A 4Fe-4S domain-containing protein from Chloroflexota poses a problem of mixed chemistry. Its largely helical site sets hydrophobic side chains among carboxylates and amides, so a binder must cover nonpolar surface while compensating any polar group that it strips of water.

The target sequence is: MSDNDLLCHGFTITHVLDCLADPTKNRVIAEFSNDISPVFPYLNAILPNLMYNPGANTVTIKREWRILTFYPHVAVMAKVDGAEDAAVQLEWFQDLCNDTWQQREEISPCHEKRKLLGPLDVYRLLPKLNCKACGEATCMAFAFGLLLGSHHLSECARLQENAFVEGGRRLAELLG

The starting binder, a nanobody, is: EVQLVESGGGLVQAGGSLRLSCVASGISLRLLNMAWYRQPPGNERDWVATIKIRKTEYADSVKGRFTVSRDNAKNTLYLQMNSLEPEDTATYYCWDRYRDIWGQGTLVTVSS

The two are predicted to dock like this:
Amino acid sequence: MSDNDLLCHGFTITHVLDCLADPTKNRVIAEFSNDISPVFPYLNAILPNLMYNPGANTVTIKREWRILTFYPHVAVMAKVDGAEDAAVQLEWFQDLCNDTWQQREEISPCHEKRKLLGPLDVYRLLPKLNCKACGEATCMAFAFGLLLGSHHLSECARLQENAFVEGGRRLAELLG
Amino acid sequence: EVQLVESGGGLVQAGGSLRLSCVASGISLRLLNMAWYRQPPGNERDWVATIKIRKTEYADSVKGRFTVSRDNAKNTLYLQMNSLEPEDTATYYCWDRYRDIWGQGTLVTVSS
Repeated sequence: MSDNDLLCHGFTITHVLDCLADPTKNRVIAEFSNDISPVFPYLNAILPNLMYNPGANTVTIKREWRILTFYPHVAVMAKVDGAEDAAVQLEWFQDLCNDTWQQREEISPCHEKRKLLGPLDVYRLLPKLNCKACGEATCMAFAFGLLLGSHHLSECARLQENAFVEGGRRLAELLG
Repeated sequence: EVQLVESGGGLVQAGGSLRLSCVASGISLRLLNMAWYRQPPGNERDWVATIKIRKTEYADSVKGRFTVSRDNAKNTLYLQMNSLEPEDTATYYCWDRYRDIWGQGTLVTVSS
């Protein structure tokens, strides 16, 4: 890979601060050596749980308990386990940026903020019969499964019934 | 939504071979940073192999015996396992690093 194919060339941690919300964690700030924001619309297109704010030109990613916010030249990482953990997260993001950038011609960028779905948004569109045919005890549990990727819409056969087909159609649009 | 499903596990005698498949569904997986892990009975998951765009990496315990590959037309990741040993007995999982999605696993049992 030539240097001309890399977008993110490096980072430097500049601050390690206490996390007010959790005294066992840190808030860490880093600077990128160059503007990485050209990749943001591409990341928005390929990562379903990424929060892209085009007006602020930022992306936010939750990784377990960590909240990682990336600006054109800066990363602000909340609830990390110190500078070593922050470095692991930055290396992950740098790899993500560069892999995505290398293949950008195969990706249709999404320049709009996408609405994130919660379990209740999914549940409202399900039959709510709790029939257990999908293997879950409740439709709420199935809704969590759909969001987490452990289930697929086809596992709820009730969505083919006339009363529920519109909910299934809407879910296919929102989840796919 | 990306979903990963492993298959190809089973019972095999020591010295034998198996090929595991991990089929991805959802968007195209042209951006690959994927891995195979295995969980021996009663133990934690161990890293087996990673495939990136331009590089493959292997755990020392499997080098020369296992090969990871992919077929983009089928959105499928493969793990070819040769010269199997009883110590290779485990449930094998594929993992998408960037989306943090795991498959459900496929059991491989290697008998003496």

Residues are numbered sequentially along each chain, not by an antibody scheme. All structures are predicted, and each effect comes from comparing computed interfaces rather than from measurement.

At the outset, the binder's CDR3 places R97 and Y98 against the target helix bearing W92, D95, L96 and D99, while CDR1 and CDR2 reach the region around target Q103. Each mutant is made from the best design so far, the incumbent, and compared with it.

When R54N is modeled in CDR2, the complex is stabilized, and the mutant becomes the incumbent. The arginine only grazes target M1, D5 and Q102, and the asparagine still brushes M1 and Q102. Binder R30 meanwhile loses its salt bridge to target E106, so the contacts do not explain the gain.

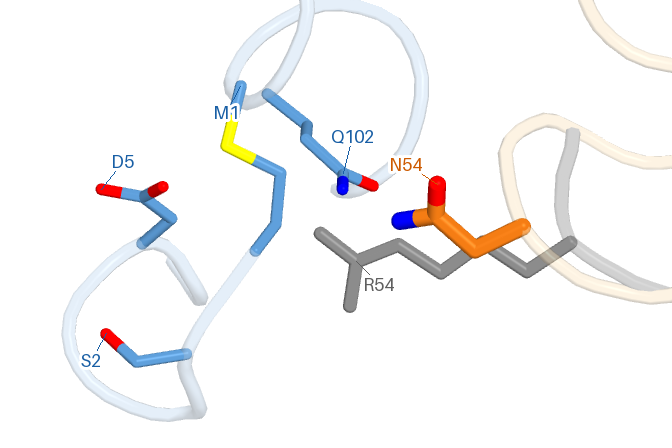
R54N is shown near target M1, D5 and Q102, with the old side chain gray, the new one orange and target residues blue. Throughout, dashed lines are the polar contacts of just the one model drawn; only those that persist from model to model count as bonds in the text.

Y98L is predicted to leave binding about unchanged, and the incumbent stays. The tyrosine lies against target W92, D95, L96 and D99, hydrogen bonding to D99 and to the backbone of D95 and L96. Leucine keeps most of that packing and makes a backbone hydrogen bond with W92. The pose shifts, bringing binder L29 onto target Q103 and I107 while binder I53 leaves target Q102 and Q103. Gains and losses may simply cancel.

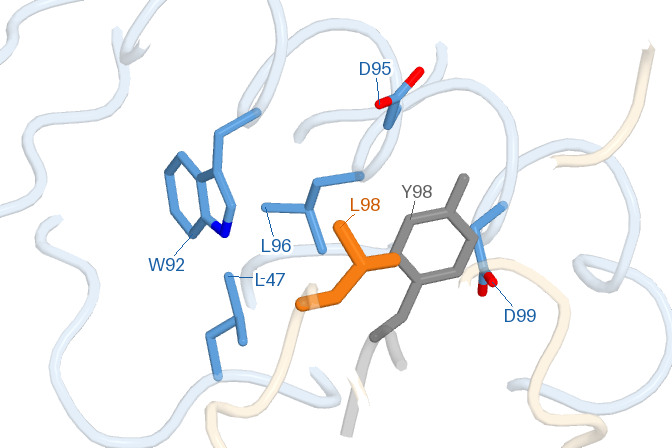
Y98L is shown with target W92, D95, L96 and D99.

With I53T and Y98H together, predicted affinity sinks far below the incumbent's. The model cannot place this mutant reliably, so its contacts are unknown. Binder I53 normally rests on target D99, Q102 and Q103, and both mutations make a packing side chain more polar. Either could be responsible.

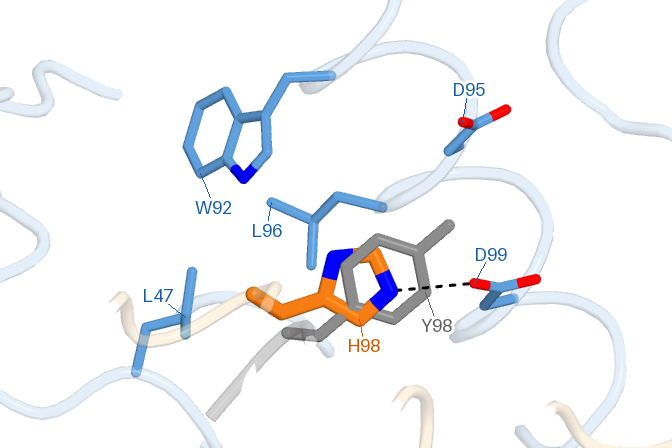
Y98H is shown with target W92, D95, L96 and D99.

Modeling R30K with L32I in CDR1 destabilizes the complex. Binder R30 hydrogen bonds to target Q103 and leans on E106, whereas lysine hardly reaches either. Binder L32 covers target D99, T100 and Q103, whereas isoleucine only skims Q103. Binder R97 also comes away from target W92. Charge and hydrophobicity are conserved, which suggests that shape matters in at least one of these positions.

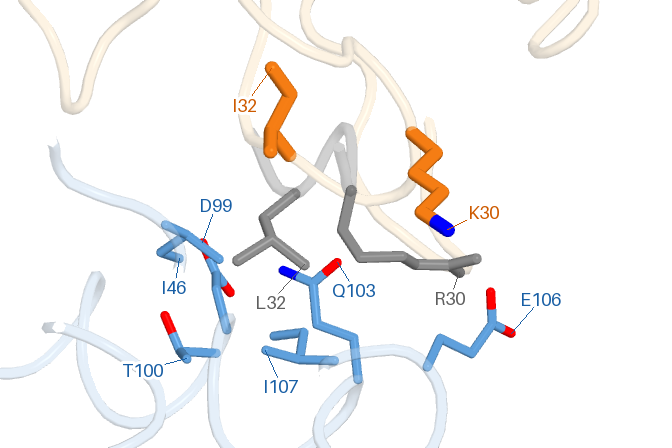
R30K and L32I are shown with target D99, T100, Q103 and E106.

Y98R greatly weakens predicted binding. No dependable pose emerges to show what replaces the tyrosine's contacts. Although target D95 and D99 are acidic, a flexible cation is probably a poor substitute for a ring lying against target W92 and L96.

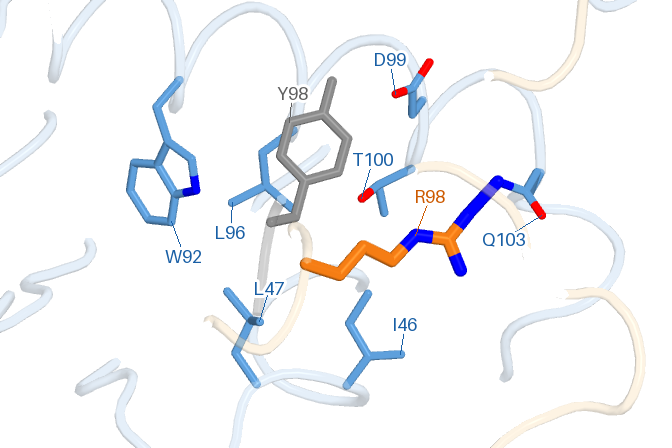
Y98R is shown with target L47, W92, L96 and D99.

The D100E mutant's computed affinity rises above the incumbent's, and the mutation is carried forward. The aspartate in CDR3 has no steady partner, but glutamate lies against target R63 and forms a salt bridge with it. One extra methylene apparently brings the same charge within reach.

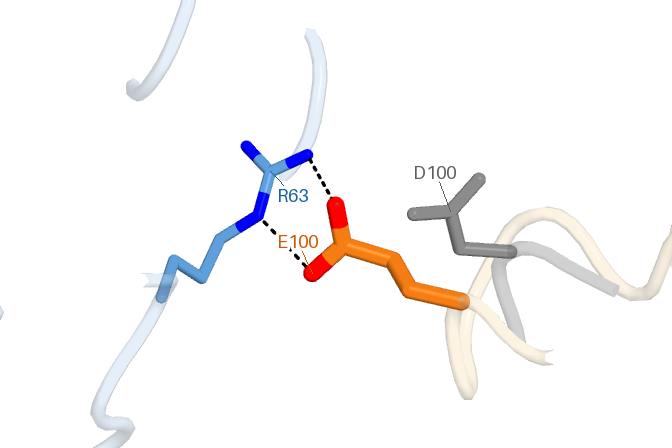
D100E is shown with target R63.

When L32R and R99Y are modeled together, the complex is severely destabilized and its geometry becomes uncertain. The first mutation puts a charge where leucine fits against target D99, T100 and Q103. The second replaces an arginine that hydrogen bonds to the backbone of target I46. Their costs cannot be separated.

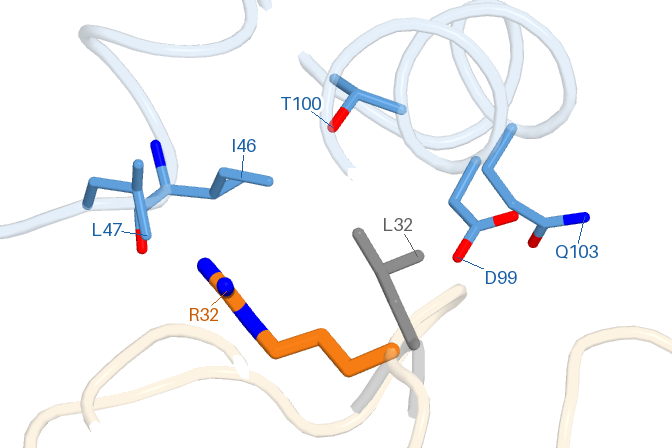
L32R, laid onto the earlier design's pose, is shown with target D99, T100 and Q103.

Y98R, now in the binder carrying E100, is predicted to weaken binding sharply. The mutant again has no reliable pose. The added salt bridge to target R63 seems unable to make up for the tyrosine's packing and hydrogen bonds.

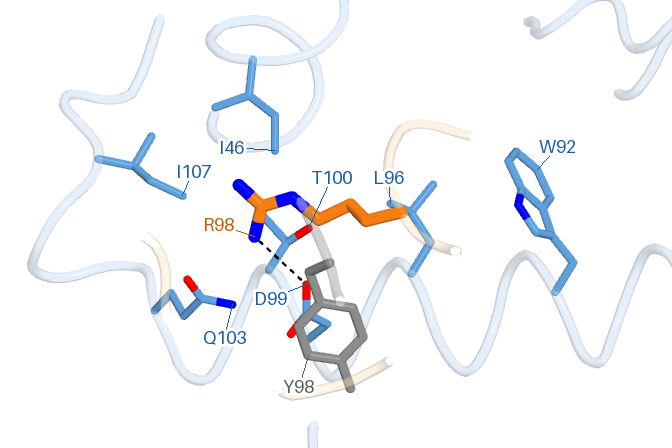
Y98R is shown with target W92, L96, D99 and T100.

With L32F and E100H, expected affinity falls below the incumbent's. Phenylalanine keeps the leucine's contacts and adds target I46, but histidine gives up the salt bridge to target R63, and binder R30 loses its hydrogen bond to target Q103. The polar losses plausibly outweigh the extra packing, though neither mutation is tested alone.

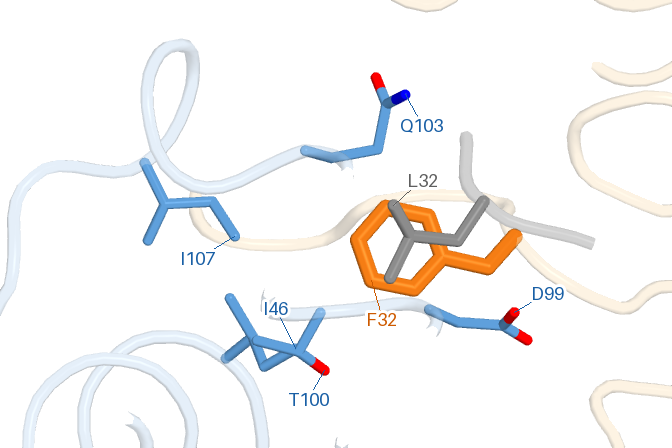
L32F is shown with target I46, D99, T100 and Q103.

Modeling I53L destabilizes the complex. Isoleucine touches target D99, Q102 and Q103, and leucine retains only Q103. Binder K52 gains a salt bridge to target D99, but binder L32 slips off target D99 and T100, and binder R97 loses a backbone hydrogen bond with target W92. Branching close to the backbone may fit this helix better.

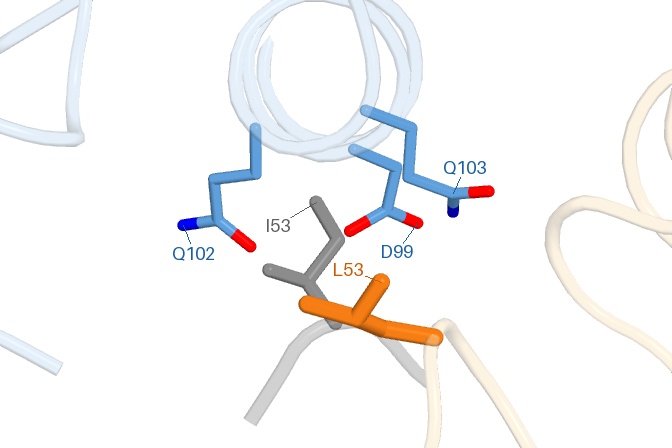
I53L is shown with target D99, Q102 and Q103.

I27F with K52G strengthens predicted binding, and both mutations pass into the incumbent. In CDR1, isoleucine merely brushes target P48, while phenylalanine spreads over target A45, I46, L47, P48 and R114. Neither lysine nor glycine at binder position 52 makes a steady contact, and binder R97 loses its backbone hydrogen bond with target W92. The ring's coverage of a mostly nonpolar patch is an attractive explanation, but a contribution from the glycine cannot be excluded.

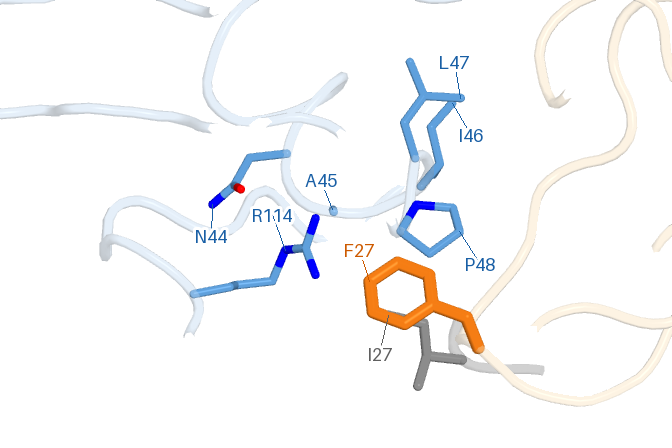
I27F is shown with target A45, I46, L47, P48 and R114, with the old binder laid onto the new pose.

With Y98M and R99Y, computed affinity drops far below the incumbent's, and no trustworthy pose remains. In the incumbent, Y98 hydrogen bonds to the target helix, while R99 bonds to the backbone of target I46 and rests on P48. Since leucine is tolerated at binder position 98 in an earlier design, suspicion falls on R99Y, but that mutation is never isolated.

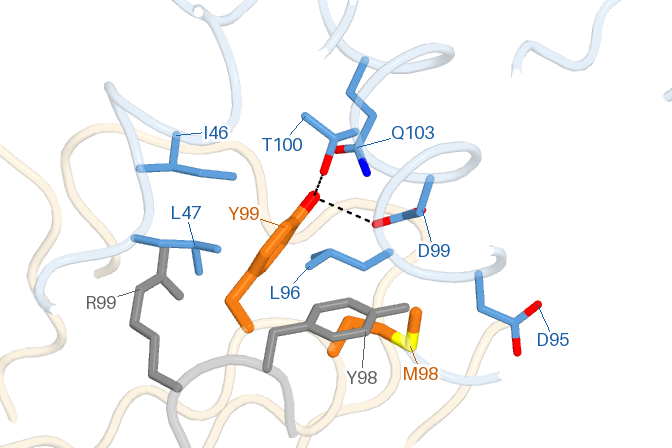
Y98M and R99Y are shown with target I46, L47, D95, L96 and D99.

When N33K is modeled in CDR1, the complex is destabilized. Asparagine scarcely meets target D99, and lysine forms a salt bridge with it. However, binder F27 loses its hold on target A45, I46 and L47, so the new ion pair appears to cost more in packing than it returns.

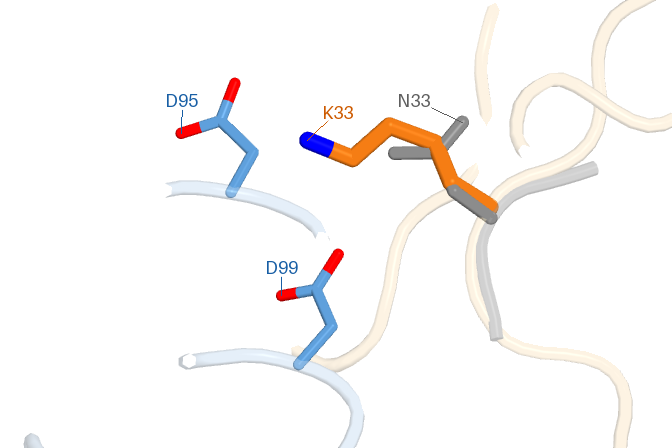
N33K is shown with target D95 and D99.

Y98H on its own is predicted to weaken binding greatly. The mutant cannot be positioned with confidence. Histidine is aromatic and can hydrogen bond, but it is probably too short to reproduce the tyrosine's bonds and too polar to substitute as leucine does.

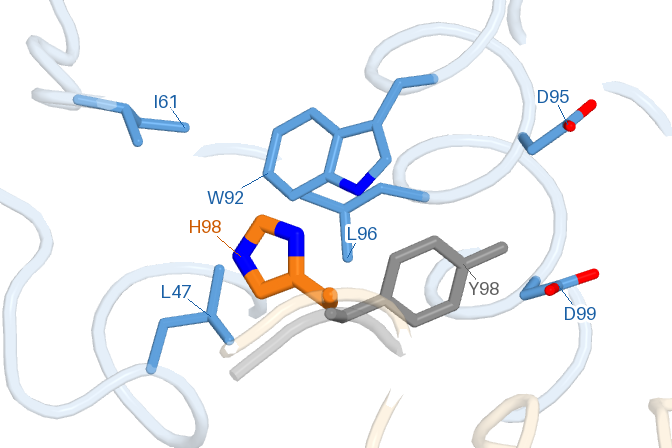
Y98H, laid onto the earlier design's pose, is shown with target W92, D95, L96 and D99.

The R97Y mutant's predicted affinity sinks far below the incumbent's. Arginine lies against target W92 and forms a salt bridge with D95, whereas tyrosine meets target E173 in a shifted pose. Binder F27 also leaves target A45, I46 and L47. The arginine's pairing of charge and packing may help hold the whole binder in register.

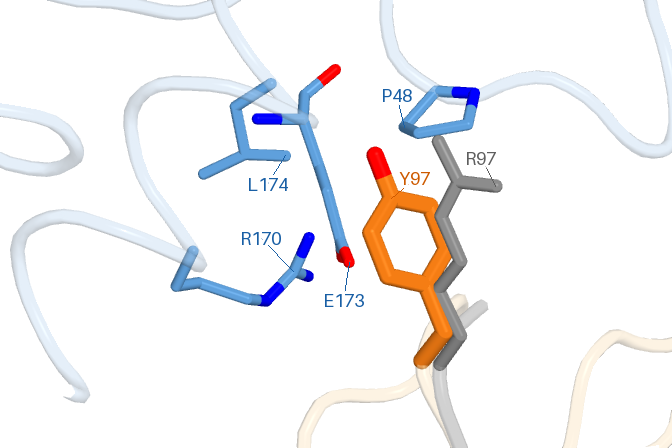
R97Y is shown with target P48, R170, E173 and L174, with the old binder laid onto the new pose.

Modeling Y98E strongly destabilizes the complex and yields no credible pose. In the tyrosine's place, a carboxylate would probably be repelled by target D95 and D99 while offering little nonpolar surface to W92 and L96.

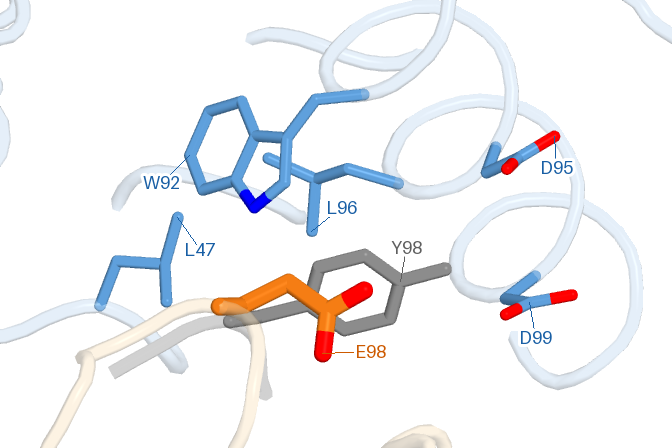
Y98E, laid onto the earlier design's pose, is shown with target W92, D95, L96 and D99.

The best design overall carries R54N, D100E, I27F and K52G. Its interface is modeled with confidence, and it is predicted to bind far better than the starting nanobody.

Its sequence is: EVQLVESGGGLVQAGGSLRLSCVASGFSLRLLNMAWYRQPPGNERDWVATIGINKTEYADSVKGRFTVSRDNAKNTLYLQMNSLEPEDTATYYCWDRYREIWGQGTLVTVSS

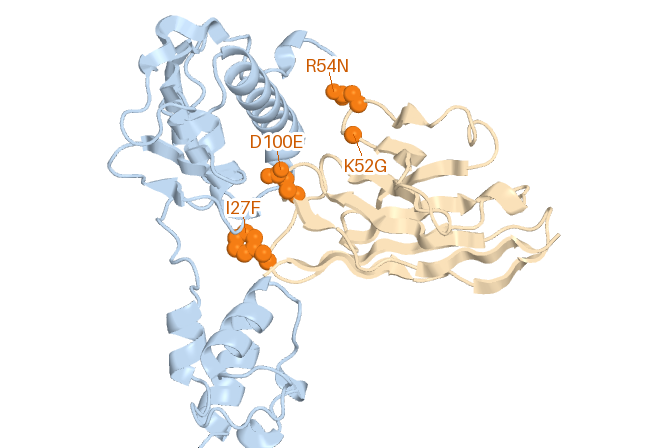
The final complex is shown with the target pale blue, the binder pale orange and the side chains that differ from the start as orange spheres.

The predictions favor a binder anchored by CDR3 on the helix around target W92 and D99. Binder position 97 suits arginine, which both packs and pairs with target D95. Position 98 suits tyrosine and tolerates leucine, while histidine, arginine and glutamate fare very poorly. Binder R99 supplies a hydrogen bond to the backbone of target I46, and position 100 benefits from an acid long enough to reach target R63.

Around this core, the favored design places an aromatic F27 on the target patch from A45 to P48 and fits aliphatic L32 and I53 against the helix. Its R30 and N54 hydrogen bond to target Q103 and Q102, respectively. The predictions argue against treating leucine and isoleucine as interchangeable, and against gaining a salt bridge to target D99 at the expense of established packing.